# A nanobody against elongation factor 1-beta, mutation by mutation

A charged glutamate projects from a helix of elongation factor 1-beta, between a glycine-rich loop and a partly hydrophobic strand. Together they form the site approached by this 121-residue nanobody. Nobody has measured binding here; every structure and outcome comes from computational prediction.

Target sequence: MIVSKLLAVIKILPEDDSVSLDKLKDDLKAALPKGEKDLYVHKFQEEEIAFGLKALKVFVIMPGDYSGGTQPVEDAFAAVKGVGQVDVEIVQTLPG

Starting nanobody: QVQLVESGGGLVQAGGSLRLSCAASGFFDYIYNYRWYRQAPGKEREWVAAISTRDGKTYYADSVKGRFTISRDNAKNTVYLQMNSLKPEDTAVYYCNVLAGPTPGIYQPYWGQGTQVTVSA

Modelled complex:
Amino acid sequence: MIVSKLLAVIKILPEDDSVSLDKLKDDLKAALPKGEKDLYVHKFQEEEIAFGLKALKVFVIMPGDYSGGTQPVEDAFAAVKGVGQVDVEIVQTLPG
Amino acid sequence: QVQLVESGGGLVQAGGSLRLSCAASGFFDYIYNYRWYRQAPGKEREWVAAISTRDGKTYYADSVKGRFTISRDNAKNTVYLQMNSLKPEDTAVYYCNVLAGPTPGIYQPYWGQGTQVTVSA
């Protein structure tokens, strides 16, 4: 049986303006749960918020039947040093 | 359209229990998951628990493991949070959240208004 994949767009707000976005990207990738080859960060987008503050949009690919859905990823990201807030913006099934 | 209504909050002594409910209503046919969040005064909103509609598995933040239990009633589109052994640090507004949509394969977050839980020493 072929399992569809999901795209989860997760917005990360840094704790404050001292957080290096480049380091944060590396730390977020490293924090992903291990053991699933189809769970990975597809890309990042930096998004300016007012007054020079930036957030990260993290585009995560995962199996459609991943246990817990996006929750294990959200928990892992929330535990990364420098992360202030983790919000799922959308979860979308990719066309098969 | 989509409405989430939390209930069951209140004032309780430390060591006590409360059961929160979140009833979902409106025109959404596809729910990806149910989640509970909380926000204490002056703090950022933090995730508490989640239940997957696909396999029924439950997930908990470390701070509540063993004390809180999330469950759902499929027939009522209702999710519950049983909170036992409450501590003053559990004091917060608790929010229900769902990822849902009217179309299969596209899910967006919906939030309730929150219910206050206050745990006195």

Numbering runs sequentially along each chain, without an antibody numbering scheme. The glutamate is target Glu74, and it begins in a salt bridge with binder Arg35. The binder's CDR2 meets the target's Gly64–Gly69 loop, while CDR3 hydrogen-bonds to the strand backbone at target Val91 and Thr93. Each step mutates the current lead, the best design up to that point.

## 1. p.Arg35Lys

The mutation p.Arg35Lys is predicted to strengthen binding to the target. Lysine keeps this CDR1 position's salt bridge to target Glu74, with a more compact charged group. Binder Tyr32 now packs against target Thr70 and hydrogen-bonds to its backbone, and binder Asp55 bonds to the backbone of target Gly68. In exchange, binder Tyr59 loses its hydrogen bonds to the loop, and binder Arg54 its packing on target Asp65.

I suspect the smaller cation lets the neighbouring loops settle differently. This becomes the current lead.

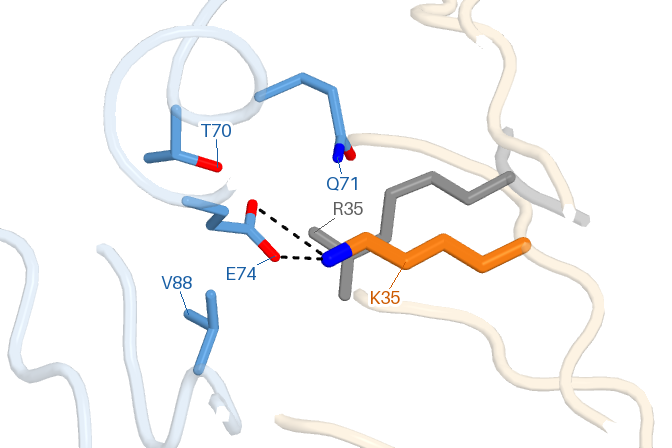
Binder p.Arg35Lys near target Thr70, Gln71, Glu74 and Val88, with the old side chain gray, the new one orange and target residues blue. Each close-up shows one of several predicted models, with close polar atoms joined by dashes; the text goes by what most predictions agree on, which may be fewer bonds.

## 2. p.Leu99Phe

Binding is modelled for p.Leu99Phe, which hurts it badly. The CDR3 leucine rests on target Val88 and Val91. Phenylalanine keeps both and reaches target Ile90, but binder Pro109 comes off target Glu89. The rigid ring may be too bulky to sit against the strand without displacing the rest of CDR3. Leu99 stays.

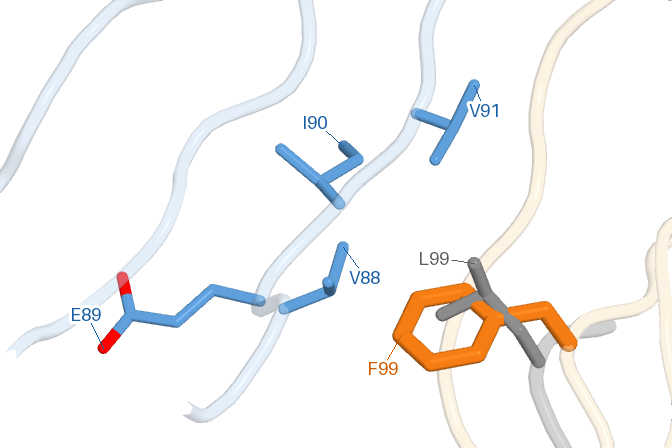
Binder p.Leu99Phe beside target Val88, Glu89, Ile90 and Val91.

## 3. p.Asp55Gly

My read on p.Asp55Gly is a large predicted loss in affinity. In the current lead, this CDR2 aspartate hydrogen-bonds to the backbone of target Gly68. The glycine variant cannot be placed reliably on the target, so there are no new contacts to interpret. Removing a hydrogen-bond acceptor and making the loop more flexible could both contribute. Asp55 is kept.

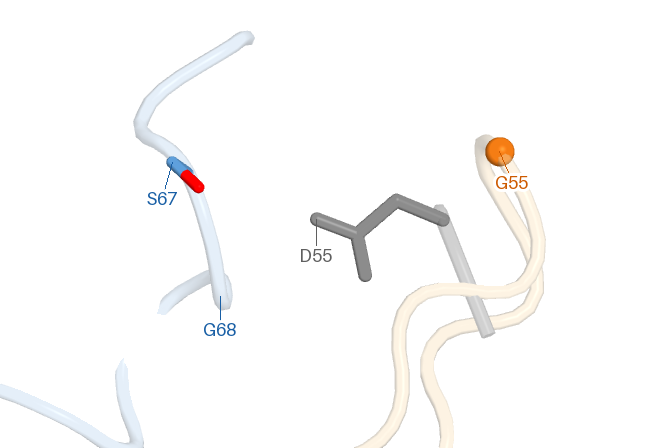
Binder p.Asp55Gly near target Ser67 and Gly68.

## 4. p.Tyr32Met

With p.Tyr32Met, the binder's predicted hold on the target is looser. The CDR1 tyrosine covers target Leu6, Gly69, Thr70 and Val91, and bonds to the Thr70 backbone. Methionine only grazes these residues, and binder Asp55 loses its bond to target Gly68. A thin, flexible chain seems a poor substitute for a broad ring here, and the current lead stands.

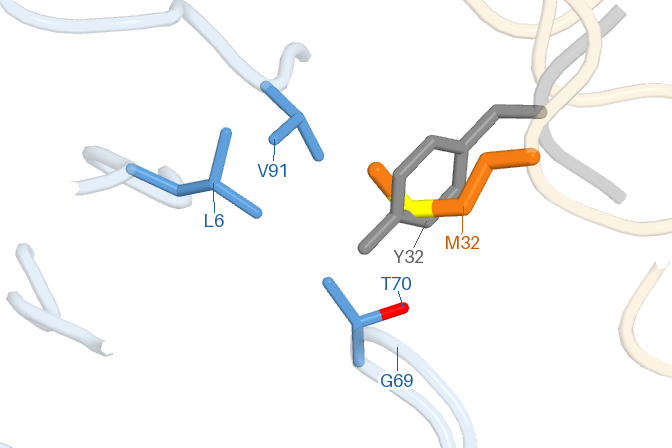
Binder p.Tyr32Met among target Leu6, Gly69, Thr70 and Val91.

## 5. p.Pro109Gly

After p.Pro109Gly, the binder is expected to lose affinity relative to the current lead. The CDR3 proline packs against target Glu89, whereas glycine makes a main-chain hydrogen bond with it. Meanwhile, binder Tyr32 lets go of target Thr70, and binder Asp55 loses its bond to target Gly68. Proline's rigidity may help position the whole binder, which would matter more than the new bond. Pro109 remains.

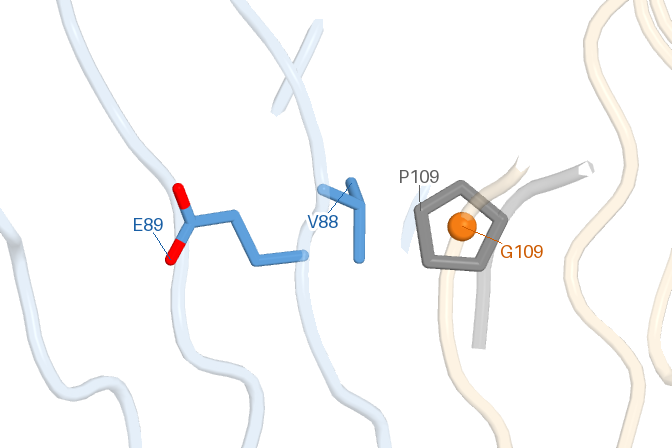
Binder p.Pro109Gly beside target Val88 and Glu89.

## 6. p.Gly105Asn

Under p.Gly105Asn, predicted affinity moves upward. Both residues pair their backbone with that of target Thr93, and the only other difference is that binder Arg54 loses its bond to the backbone of target Gly64. The contacts therefore don't explain the gain. Asparagine tolerates many of the turn geometries that glycine adopts and might steady CDR3, but that is conjecture. Asn105 joins Lys35 in the current lead.

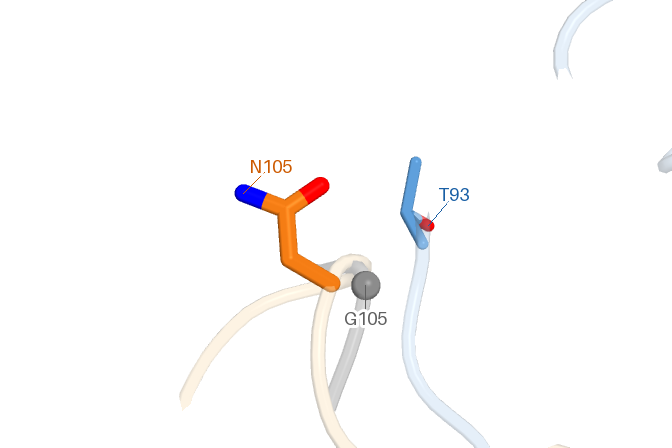
Binder p.Gly105Asn next to target Thr93.

## 7. p.Tyr107Val

The mutation p.Tyr107Val sharply weakens predicted binding. Like the tyrosine, valine at this CDR3 position packs on target Val91 and pairs with its backbone. The visible damage is at binder Tyr32, which loses its contacts with target Thr70 and Val91. I infer that the Tyr107 ring helps hold Tyr32 against the target, a job valine is too short to do. Tyr107 stays.

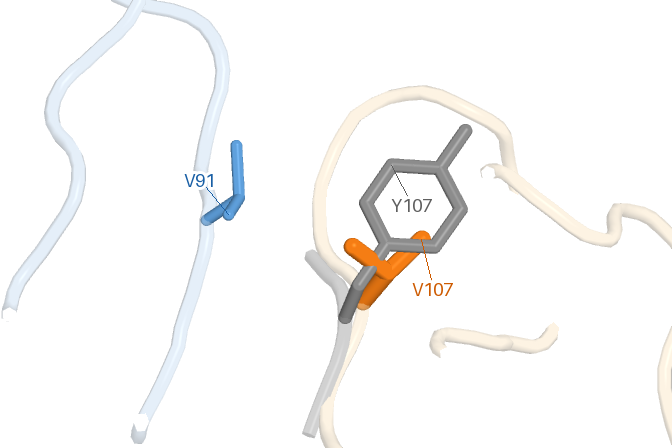
Binder p.Tyr107Val against target Val91.

## 8. p.Pro104Met and p.Pro109Leu

Modelled together, p.Pro104Met and p.Pro109Leu hurt binding severely. In the current lead's CDR3, Pro104 just brushes target Thr93 and Pro109 lies against target Glu89. The double mutant has no trustworthy docked position. Removing both prolines may relax the loop out of its strand-pairing shape, though the blame cannot be divided between them. Neither mutation is kept.

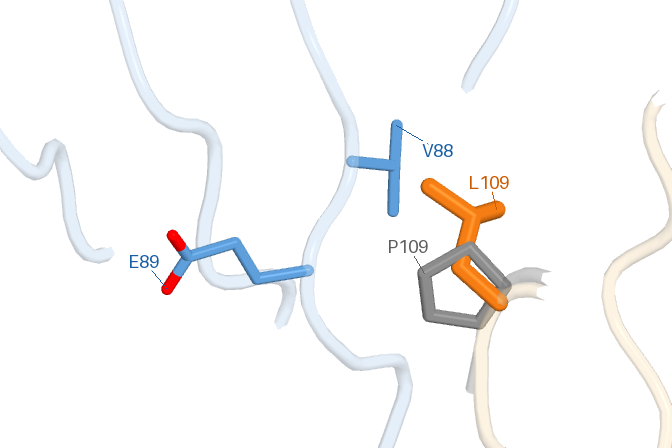
Binder p.Pro109Leu near target Val88 and Glu89, with the variant superimposed on the earlier design's pose.

## 9. p.Tyr32Leu

I read p.Tyr32Leu as a steep drop in predicted affinity. Leucine holds on to target Val91 but abandons Leu6, Gly69 and Thr70. Binder Arg54 regains its bond to target Gly64, without rescuing the design. Taken with methionine, this suggests that hydrophobicity alone is insufficient: the position seems to need a flat ring spanning from the target's loop to its strand. The current lead is unchanged.

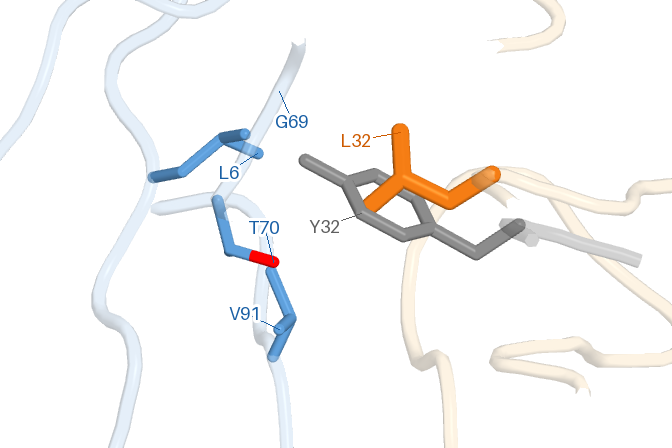
Binder p.Tyr32Leu with target Leu6, Gly69, Thr70 and Val91.

## 10. p.Asn105Lys

The change is p.Asn105Lys, and the computed hold on the target is looser. The main-chain bond to target Thr93 persists, and binder Arg54 picks up the backbone of target Gly64. Glycine, asparagine and lysine all make the same Thr93 bond, so it cannot account for their differences. A conformational preference within CDR3 is plausible but unproven. Asn105 is retained.

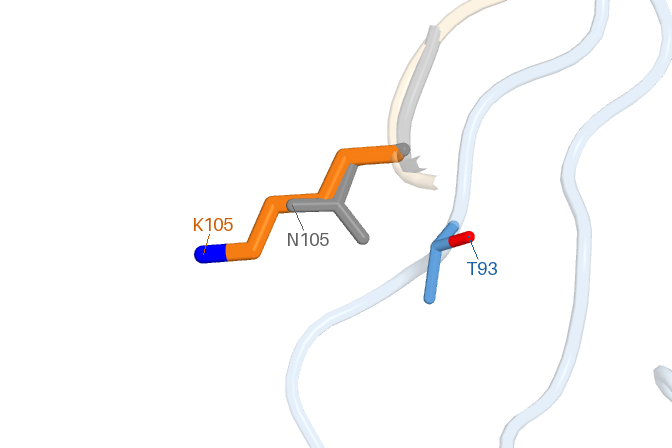
Binder p.Asn105Lys next to target Thr93.

## 11. p.Tyr32Asn and p.Tyr107Trp

After p.Tyr32Asn and p.Tyr107Trp, the binder is expected to fall far below the current lead in affinity. Both tyrosines pack on target Val91, and with both replaced the prediction finds no convincing arrangement of the complex. A small polar residue at binder position 32 looks ill suited to that patch, but tryptophan's own effect cannot be separated out. Both tyrosines stay.

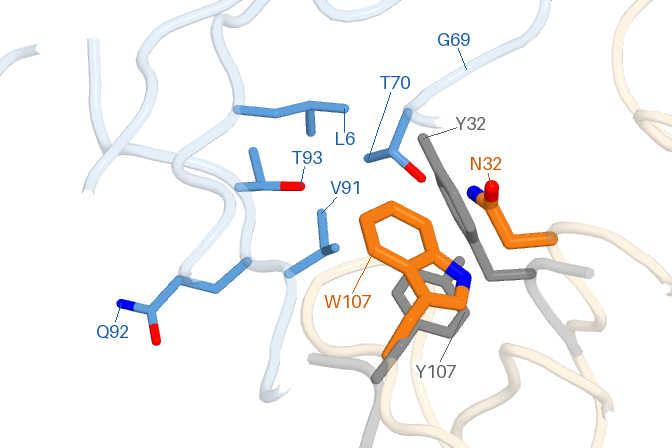
Binder p.Tyr32Asn and p.Tyr107Trp near target Leu6, Gly69, Thr70, Val91, Gln92 and Thr93.

## 12. p.Asp55Thr and p.Tyr59Leu

Under p.Asp55Thr and p.Tyr59Leu, both in CDR2, modelled affinity moves steeply downward. Threonine makes no lasting target contact, forfeiting the aspartate's bond to target Gly68. Leucine preserves the tyrosine's packing on target Gly68, Gln71 and Pro72. Elsewhere, binder Leu99 slips off target Val91, while binder Arg54 bonds to target Gly64.

Given step 3, I suspect the missing aspartate, although this pair does not isolate it. The current lead stands.

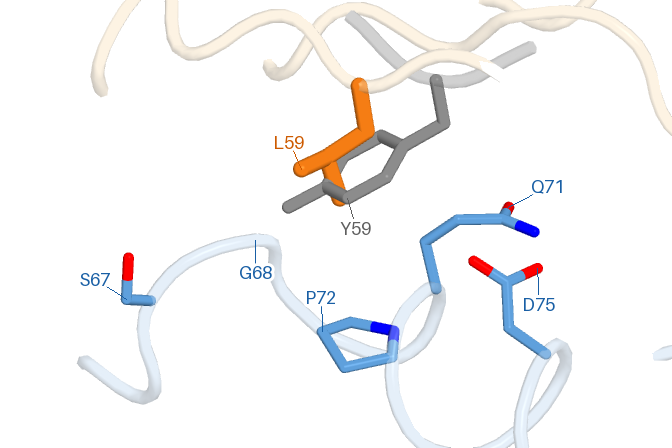
Binder p.Tyr59Leu near target Ser67, Gly68, Gln71, Pro72 and Asp75.

## 13. p.Tyr32Phe and p.Ser52His

Together, p.Tyr32Phe and p.Ser52His strengthen predicted binding. Phenylalanine gives up the hydrogen bond to target Thr70 but preserves the packing on target Leu6, Gly69, Thr70 and Val91, so the hydroxyl appears dispensable. In CDR2, Ser52 touches only target Gly68; histidine also packs on Gly69 and bonds to its backbone. Binder Arg54 returns to target Asp65.

Glycines leave their backbone exposed, which should suit a flat, polar ring. Neither mutation can be credited alone, and both enter the current lead.

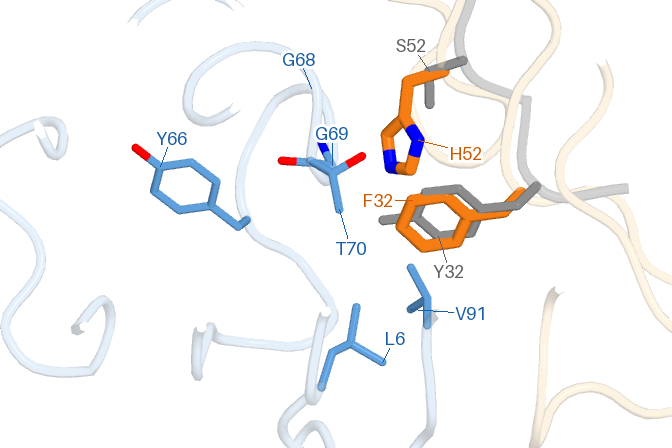
Binder p.Tyr32Phe and p.Ser52His among target Leu6, Tyr66, Gly68, Gly69, Thr70 and Val91.

## 14. p.Asp55Ile

The prediction for p.Asp55Ile is that it greatly harms binding. Isoleucine packs on target Ser67 but cannot replace the hydrogen bond to Gly68. Binder His52 loses its bond to target Gly69, binder Arg54 leaves target Asp65, and binder Tyr59 leaves target Pro72. New hydrogen bonds, from binder Lys35 to target Gln71 and binder Tyr59 to target Gly68, do not compensate.

As with glycine and threonine, losing the carboxylate seems to remove an anchor for CDR2. Asp55 stays.

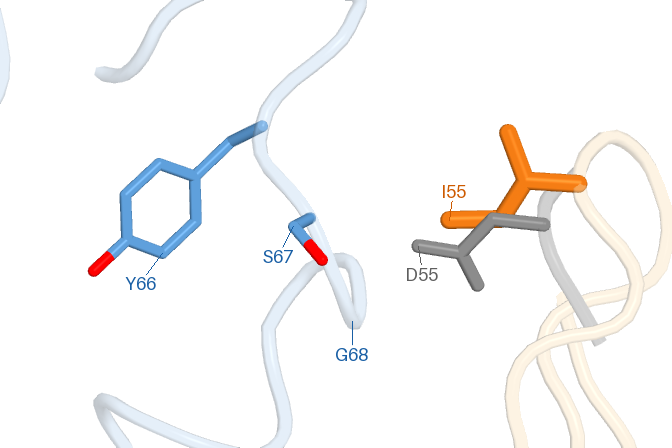
Binder p.Asp55Ile beside target Tyr66, Ser67 and Gly68.

## 15. p.His52Asn and p.Tyr59Phe

My read on p.His52Asn with p.Tyr59Phe is probably no real difference in predicted affinity. Asparagine retains target Gly68 but loses Gly69, while phenylalanine packs on target Gly68, Gln71 and Pro72 as tyrosine does. Binder Lys57 gains packing on target Gly68, and binder Arg54 trades target Asp65 for the Gly64 backbone.

These shifts may offset one another, and they caution against treating the histidine's hydrogen bond as essential. The current lead keeps His52 and Tyr59.

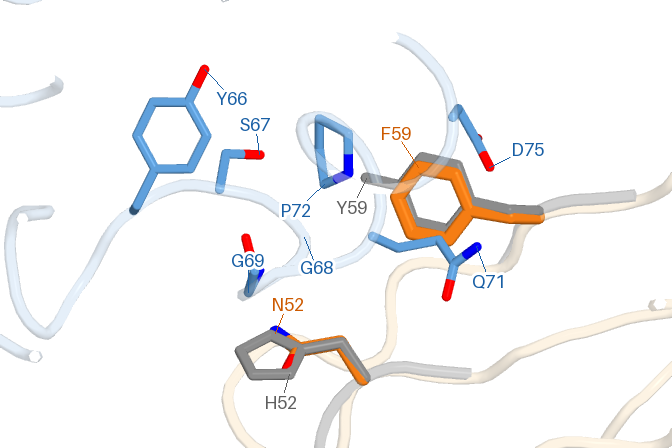
Binder p.His52Asn and p.Tyr59Phe along target Tyr66, Ser67, Gly68, Gly69, Gln71, Pro72 and Asp75.

## 16. p.Phe32Asp and p.Tyr107Arg

With p.Phe32Asp and p.Tyr107Arg, the modelled hold on the target is much looser. Aspartate finds no stable contact on the patch that phenylalanine covers. Arginine keeps the packing and backbone pairing with target Val91 and adds a bond to target Thr93. Binder Ala50 leaves target Gln71, and binder His52 and Asp55 lose their bonds to the target loop.

Putting charges around a hydrophobic patch is probably costly, though each mutation's share is unknown. Neither is carried forward.

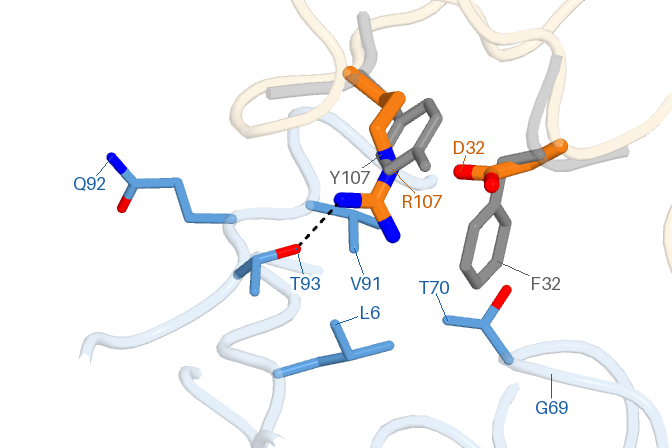
Binder p.Phe32Asp and p.Tyr107Arg near target Leu6, Gly69, Thr70, Val91, Gln92 and Thr93.

## 17. p.Lys57Ser

After p.Lys57Ser, the binder is expected to show rough parity in affinity with the current lead. The CDR2 lysine hydrogen-bonds to target Ser67, whereas serine merely skims target Gly68. Binder Asp55 takes up a bond to target Ser67, which may make good the loss. With no clear gain, Lys57 stays.

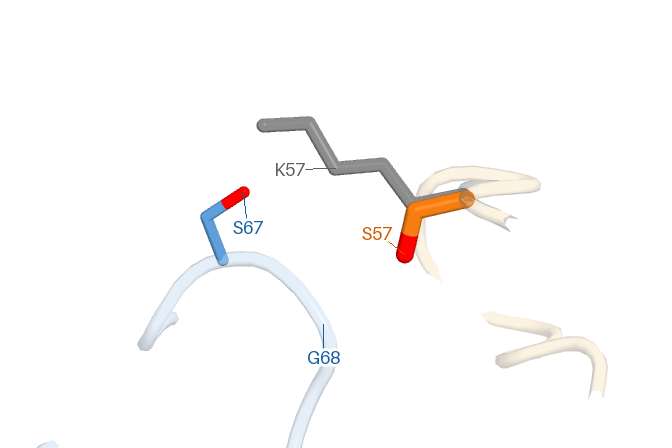
Binder p.Lys57Ser near target Ser67 and Gly68.

## The best design and what the target wants

The best design is the one from step 13, carrying p.Tyr32Phe, p.Arg35Lys, p.Ser52His and p.Gly105Asn. It is predicted to bind far better than the starting nanobody, and its interface is modelled with confidence.

Final nanobody: QVQLVESGGGLVQAGGSLRLSCAASGFFDYIFNYKWYRQAPGKEREWVAAIHTRDGKTYYADSVKGRFTISRDNAKNTVYLQMNSLKPEDTAVYYCNVLAGPTPNIYQPYWGQGTQVTVSA

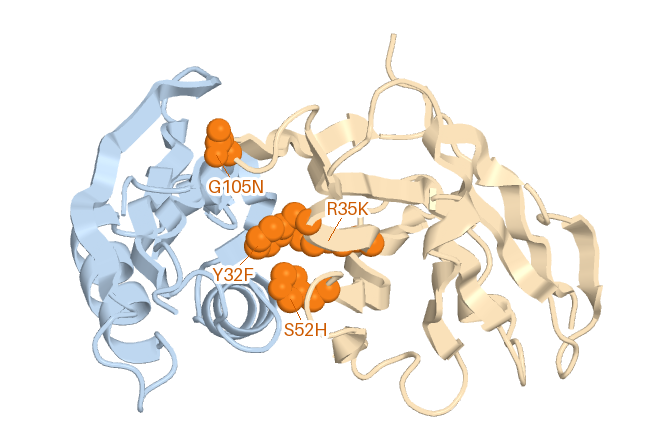
The whole final complex, with the target pale blue, the binder pale orange and side chains that differ from the start shown as orange spheres.

The predictions favor an aromatic ring at binder position 32, spanning target Leu6, Gly69, Thr70 and Val91, with binder Tyr107 also on Val91. Facing target Glu74, they prefer lysine to arginine at binder position 35. The framework salt bridge from binder Arg45 to target Asp87 persists but is untested.

Along the target's strand, they favor a CDR3 that pairs its backbone with Val91 and Thr93, with leucine at 99, asparagine at 105 and proline at 109. Against the glycine-rich loop, they favor binder Asp55 bonded to the Gly68 backbone, while binder positions 52, 57 and 59 appear more tolerant.

The changes to avoid, by these predictions, are non-aromatic residues at binder position 32, a bulky ring at 99, a short side chain at 107, and loss of Asp55 or Pro109. A new contact at the mutated residue is a poor guide on its own, since several such gains come with contacts lost elsewhere and weaker predicted binding.